Q: How does a nanobody grip a patch of strands and loops where greasy leucines lie among acidic side chains and bare glycine backbone? The target is a SWIM zinc finger family protein from Thermus.

Target: MKTKTLPKRLEAVEAFLSRLEKAKALLREGRVEPLGGSLYLVQGSRPYLVDLEEASCTCPDWGRGHACKHLMAAYLHEKEKKPKEKRVEVRV

Starting nanobody: QVKLEESGGGSVQAGGSLRLSCAASGHIYSIYLMGWFRQVPGKEREGVARIKTSNGNTWYADSVRDRFTISQDNAKNTVYLQMNSLKLEDTAIYYCTLFEQDPYYGHAVPYVWGQGTQVTVSS

The predicted pose of the binder on its target:
Amino acid sequence: MKTKTLPKRLEAVEAFLSRLEKAKALLREGRVEPLGGSLYLVQGSRPYLVDLEEASCTCPDWGRGHACKHLMAAYLHEKEKKPKEKRVEVRV
Amino acid sequence: QVKLEESGGGSVQAGGSLRLSCAASGHIYSIYLMGWFRQVPGKEREGVARIKTSNGNTWYADSVRDRFTISQDNAKNTVYLQMNSLKLEDTAIYYCTLFEQDPYYGHAVPYVWGQGTQVTVSS
């Protein structure tokens, strides 16, 4: 297994799981600060601004076609603040 | 260094209006977002309204939606908060904040807070 290239879909799963674990570490280390209004300051190597309304982050990883660990960390923090059933809201 | 100057605070009767201004000065690379937060002493700061320069998108706290309007004058690096139908619970210190677009693209978001301006609403 270690000498074989994983299929691309399994590489994506491993990358996602790695980002999720890093996001959880950011939470455990107290690096996620709510600013109010669904804005978060997330302390990675530097402070990054996450906007959960637009699902955006100012970090270098943001534009690579996936959620960065900072966005995941802020989202998890928000879910902990309001522990209730998942809701999907569609703006009309 | 970037500096923020808030103005327009004061005392007003419930149901009245105030207009806050926040002017940014100093060496500003590019503005990413400007907004307003408020704080009642002894309580956590809460977001009130914000506007993103890049797309003009605004956000309002539910408690002020339809009563407050944020607007900007990019030529003057100034943001305004029009506060109508003011309530007792709007009494707080209002802080302006500015987040710069990182000149090194995507590494950090330098930001500043103003000194705050008192808004007092009385019955």

A: It has to bury the leucines without stranding the polar groups beside them. All structures here are computed, and each change's effect is inferred from the predicted interface, not measured. Numbering runs sequentially along each chain, not by an antibody scheme.

Q: The first mutant combines R50->S, G106->A and Y111->F. Binder R50, in CDR2, hydrogen-bonds to the target's G37 backbone, touches L39 and pairs with D51. In CDR3, G106 grazes target Y48 and T58 through P60, and Y111 meets target L41. Predicted gain, loss or wash?

A: Loss, with no reliable binding mode. Serine lacks arginine's reach and charge, but any of the changes could be responsible. The starting design remains the current lead.

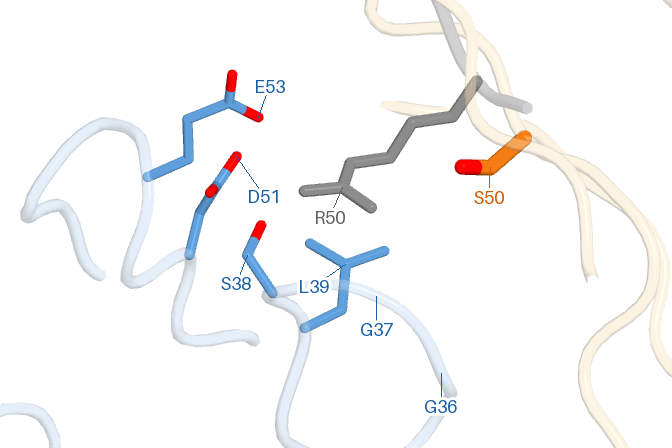
R50->S near target G37, L39 and D51, with the old side chain gray, the new one orange and target residues blue. These views use one predicted model apiece and draw its polar contacts as dashes; the text follows the consensus of the predictions, so the two can differ.

Q: Binder Y32, in CDR1, rests on target L49 and T58, while K52, in CDR2, pairs with target D51 and E54. Do Y32->I, K52->R and Y111->R, replacing that L41 contact, make a better predicted binder?

A: Yes, and this becomes the current lead. The pose shifts: binder I32 only brushes target L49, R52 pairs with D51, and R111 forms a salt bridge to E33. Binder H107 gains a backbone hydrogen bond to target T58, while binder F37 and F99 let go of L35 and L49, respectively. The new charge pair may help, though no change is isolated.

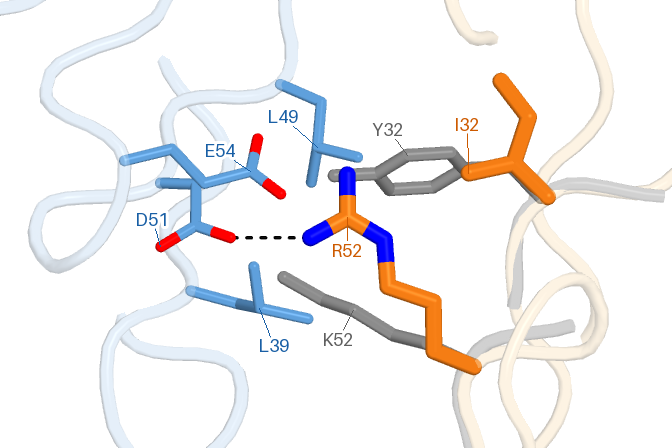
K52->R and Y32->I near target L49, D51 and E54, with the old binder laid onto the new pose.

Q: Binder H107, in CDR3, lies against target Y48, C59 and P60 and hydrogen-bonds with T58. Is H107->Y neutral in the prediction?

A: No, it's highly detrimental, leaving no dependable pose. Tyrosine is longer and lacks histidine's ring nitrogens, so it probably cannot keep the same fit against that loop.

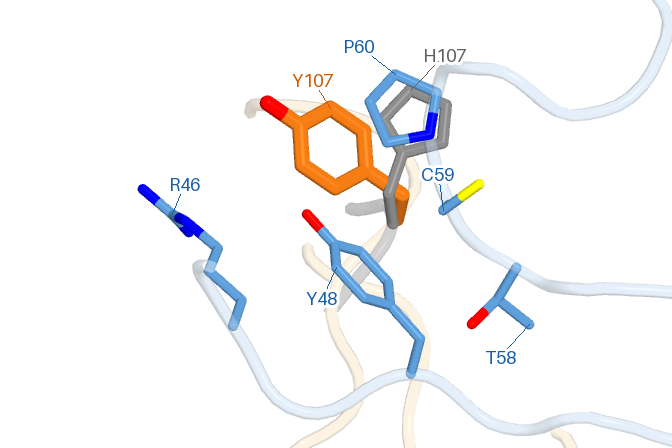
H107->Y beside target Y48, T58, C59 and P60.

Q: Quick check on F99->W, where the binder's CDR3 covers target L35 and L41: computed gain, loss or wash?

A: A large loss, and the placement becomes uncertain. The indole may be too bulky for the space between the leucines.

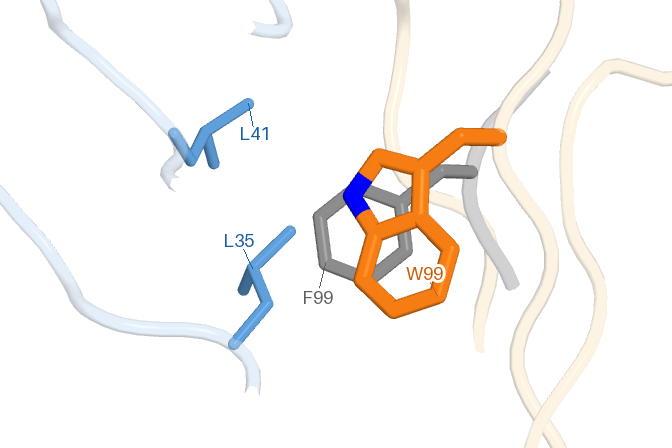
F99->W beside target L35 and L41.

Q: Binder W59, in CDR2, lies over target G36 and G37, and R111 pairs with target E33. Do W59->D and R111->N improve predicted binding?

A: No, it's far worse, with no convincing complex. A broad ring and a salt bridge go together, so either loss could explain it.

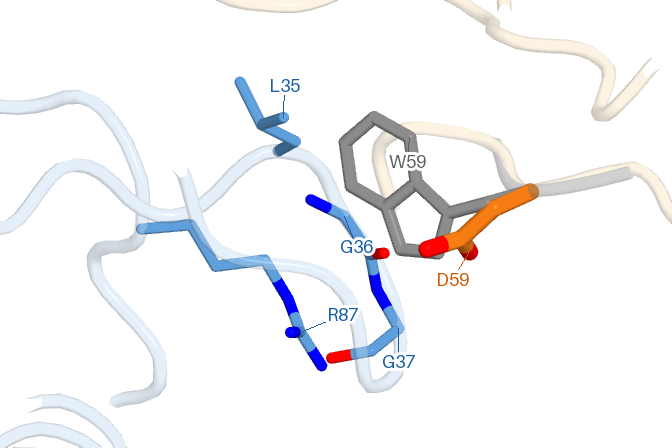
W59->D near target G36 and G37, laid onto the earlier pose.

Q: Is R111->M alone, at that same E33 contact, expected to be neutral?

A: No, it's very harmful, and no pose is trustworthy. Methionine is long but uncharged, which suggests that length alone cannot replace the salt bridge.

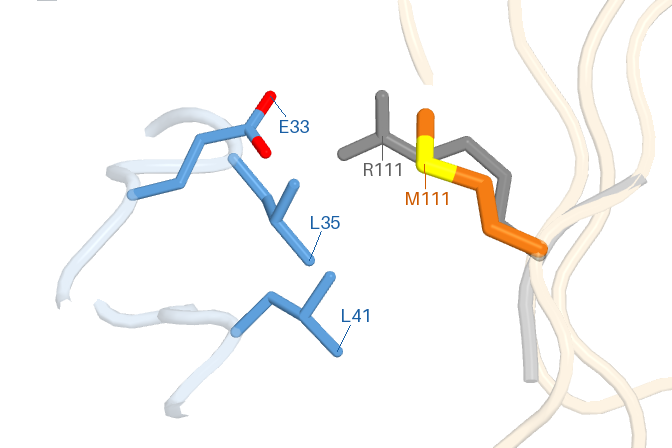
R111->M near target E33, L35 and L41, laid onto the earlier pose.

Q: And R111->K, keeping a positive charge opposite target E33: predicted gain, loss or wash?

A: A large loss, again without a settled pose. Charge alone seems insufficient; arginine's reach and flat, hydrogen-bonding guanidinium may both matter.

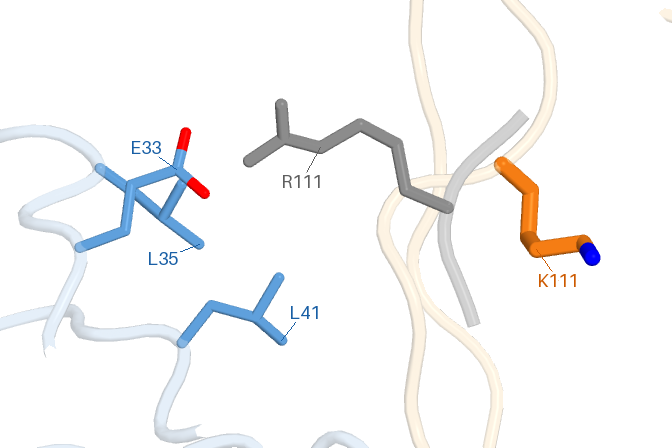
R111->K near target E33, L35 and L41.

Q: Binder R52 pairs with target D51, W59 covers the glycines, and A108, in CDR3, touches target R46. Do R52->N, W59->L and A108->F make a better binder in the model?

A: No, a far worse one that cannot be placed reliably. Lost charge, reduced glycine cover and added bulk are all plausible causes.

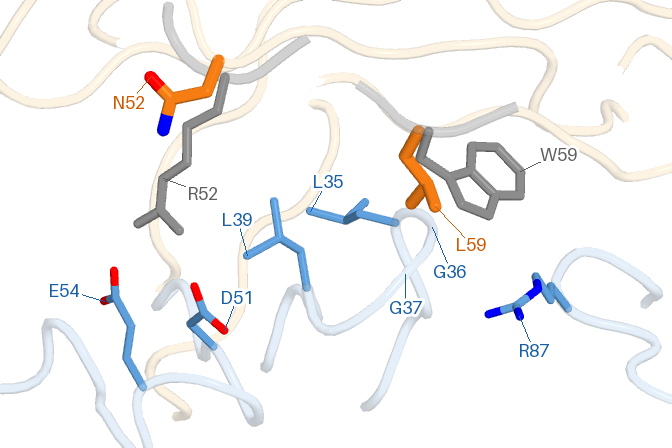
W59->L and R52->N near target G36, G37 and D51, laid onto the earlier pose.

Q: Binder R50 now hydrogen-bonds to the target's G36 backbone and touches L39. Binder Y105, in CDR3, leans on target R46 and hydrogen-bonds to it. Are R50->D and Y105->R predicted to be neutral?

A: No, they're strongly detrimental, with no credible pose. Aspartate cannot donate to backbone carbonyls, and the new arginine would face another positive charge. Either could be at fault.

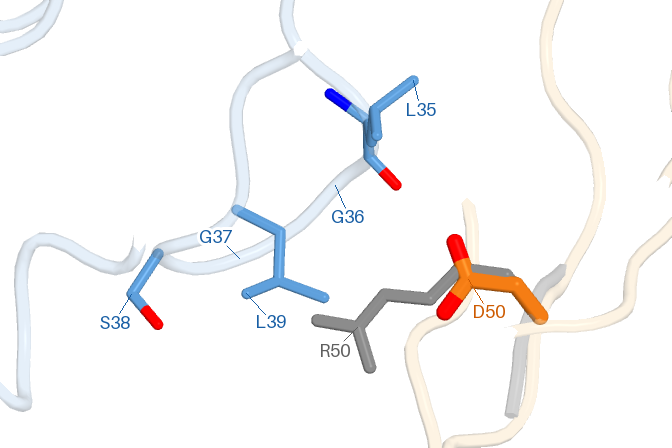
R50->D near target G36 and L39, laid onto the earlier pose.

Q: Binder L33, in CDR1, touches target L39, while G106 has no steady partner. L33->Y with G106->H: computed gain, loss or wash?

A: Gain, giving a new current lead. Binder Y33 spans target L39 and L49, and H106 meets target R46 and makes a backbone hydrogen bond to Y48. Binder F99 regains L49, although R52 loses D51. Fuller cover of the leucines probably helps, but the two changes share the credit.

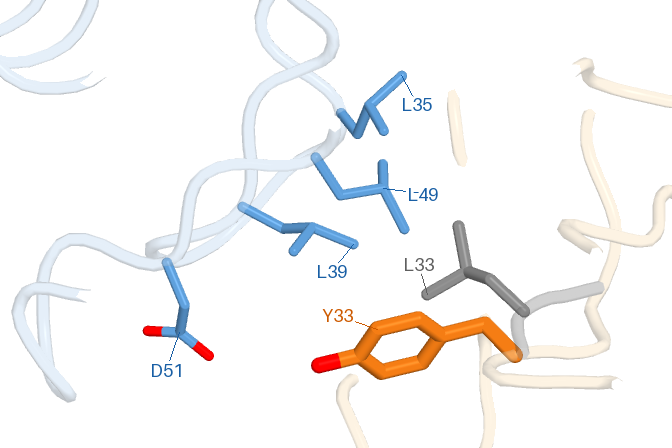
L33->Y among target L35, L39, L49 and D51.

Q: Binder S30, in CDR1, makes no lasting target contact. Does S30->N improve predicted binding?

A: No, it's about the same. Asparagine finds no partner either, and the current lead stands.

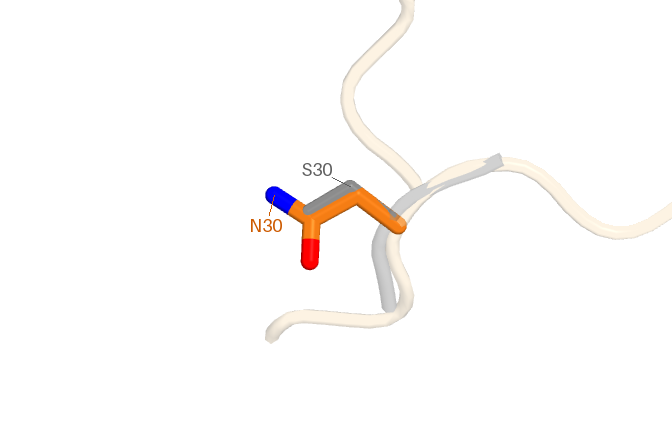
S30->N, with no target residue close enough to draw.

Q: Is W59->T, at the binder's contact with target G36 and G37, neutral in the model?

A: No, it's heavily detrimental. The pose shifts and T59 meets target E53. Binder Y33 and R50 engage target D51 and R111 touches L35, but R50 loses its backbone hydrogen bonds to L35 and G36, and F99 leaves L41. Tryptophan's flat face on the glycines likely holds the rest in register.

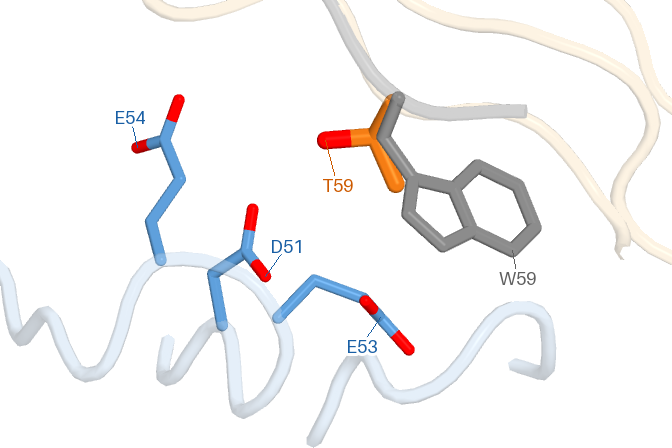
W59->T near target D51, E53 and E54, with the old binder laid onto the new pose.

Q: Binder F99 now contacts target L35, L41 and L49. F99->V: predicted gain, loss or wash?

A: A large loss, with no well-defined pose. Valine is hydrophobic but probably too short to bridge those leucines.

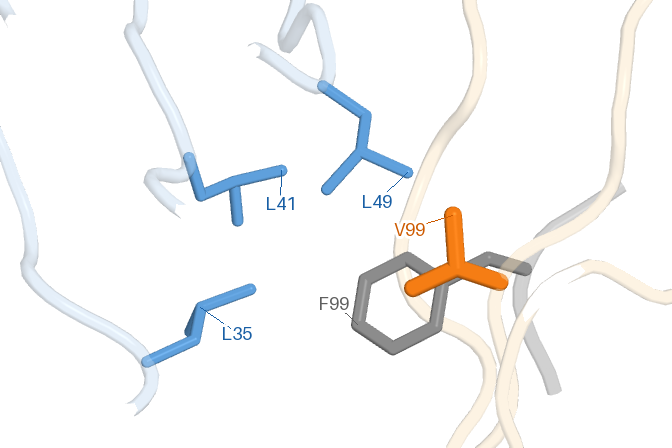
F99->V beside target L35, L41 and L49.

Q: Binder Y33 and F99 cover the leucines, and A108 touches target R46 and P47. Do Y33->H, F99->Y and A108->I make a better predicted binder?

A: No, a far worse one, with uncertain docking. Histidine offers less greasy surface and isoleucine could crowd the target, but this mutant cannot assign blame.

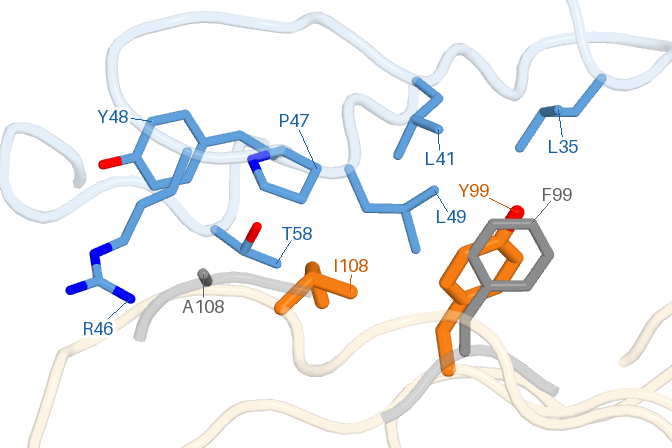
A108->I and F99->Y near target L35, L41, R46, P47 and L49.

Q: Binder R50 hydrogen-bonds to the backbone of target L35 and G36 and lies against L39. Is R50->Y expected to be neutral?

A: No, it's severely detrimental, and no reliable pose emerges. A rigid phenol presumably cannot reproduce arginine's spread of hydrogen bond donors.

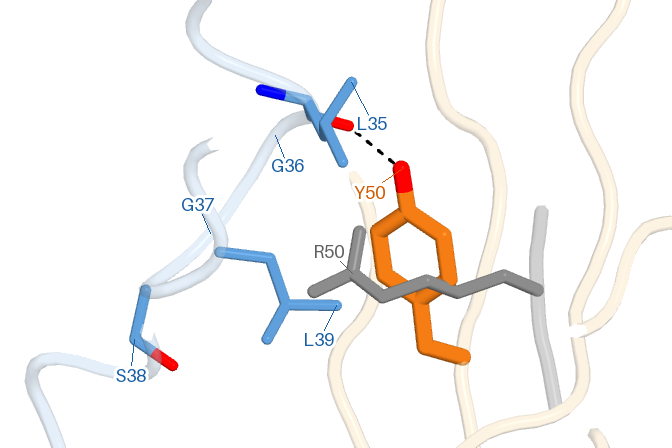
R50->Y near target L35, G36 and L39.

Q: Quick check on P110->L, where the binder's CDR3 just skims target P47: computed gain, loss or wash?

A: Gain, and it becomes the current lead. L110 itself has no steady target contact, but neighbouring V109 trades target T58 for P47 and Y48. Removing proline's constraint may let the loop settle along that strand.

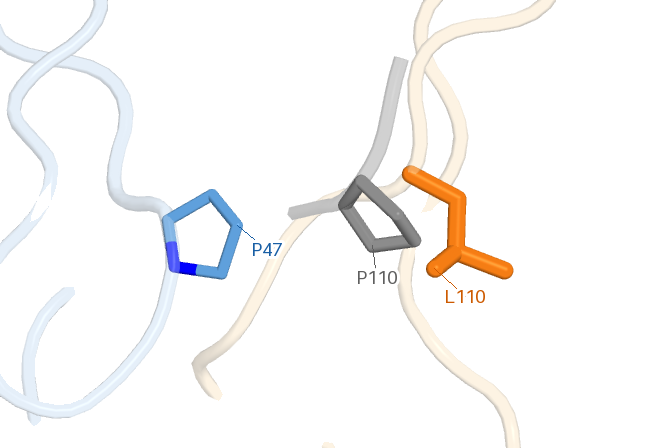
P110->L near target P47.

Q: Does F99->Y alone, over target L35, L41 and L49, strengthen predicted binding?

A: No, it's about the same, so F99 stays. Tyrosine keeps L35 and L49 but drops L41, and binder V109 loses target P47 and Y48. Given the tryptophan and valine results, a six-membered ring seems the suitable size.

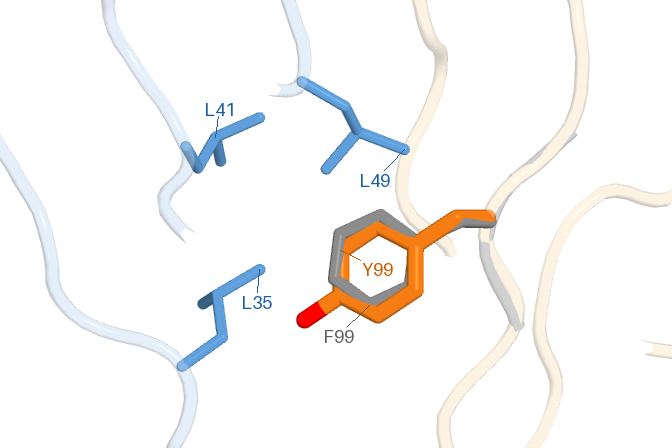
F99->Y beside target L35, L41 and L49.

Q: Binder I32 rests against target L49. Is I32->L neutral in the prediction?

A: Yes, roughly neutral, and I32 stays. Leucine touches L49 only lightly, suggesting that this contact tolerates a different branching.

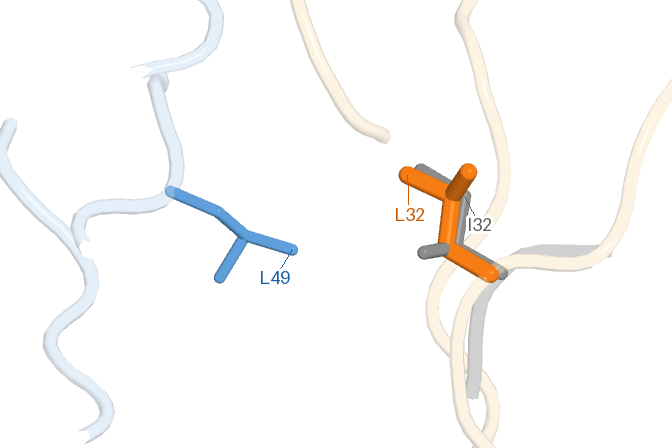
I32->L beside target L49.

Q: Binder A108 touches target R46. Binder V109 makes a backbone-to-backbone hydrogen bond with target P47 and nestles against P47, Y48 and L49. A108->F with V109->Y: predicted gain, loss or wash?

A: A large loss, without a dependable pose. Two big rings may push the loop off the strand, though neither is tested alone.

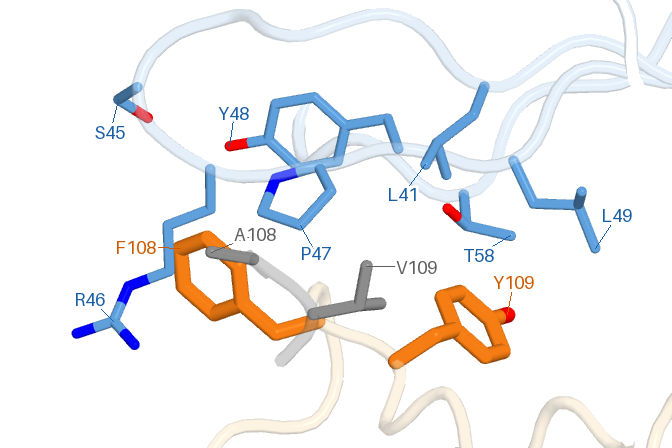
V109->Y and A108->F near target R46, P47, Y48 and L49.

Q: Which design comes out best overall?

A: The current lead, carrying Y32->I, L33->Y, K52->R, G106->H, P110->L and Y111->R. It is predicted to be far better than the start, with moderate confidence in its interface.

Final nanobody: QVKLEESGGGSVQAGGSLRLSCAASGHIYSIIYMGWFRQVPGKEREGVARIRTSNGNTWYADSVRDRFTISQDNAKNTVYLQMNSLKLEDTAIYYCTLFEQDPYYHHAVLRVWGQGTQVTVSS

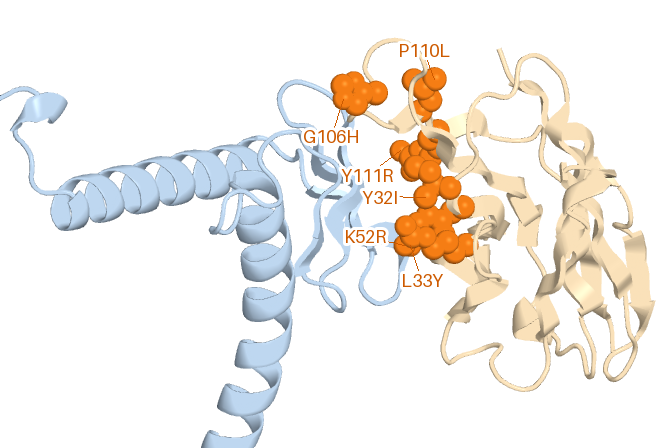
The final complex, with the target pale blue, the binder pale orange and side chains that differ from the start as orange spheres.

Q: What does this target want from a binder?

A: The predictions favor aromatic cover for the target's L35, L39, L41 and L49, supplied by binder Y33 and phenylalanine or tyrosine at 99, with framework F37 and an aliphatic residue at 32 alongside. At the target's glycine turn, they favor binder R50 for backbone hydrogen bonds and W59 as a flat lid. Binder R111 pairs with target E33, and R52 ends up paired with E54.

In CDR3, they favor H107 against target T58 through P60, Y105 against R46, and leucine over proline at 110. Compact A108 and V109 seem to suit the stretch from target R46 to L49, although larger residues appear only in combined changes.

They argue against tryptophan or valine at 99, tyrosine at 50 or 107, shrinking W59, and replacing R111, even with lysine.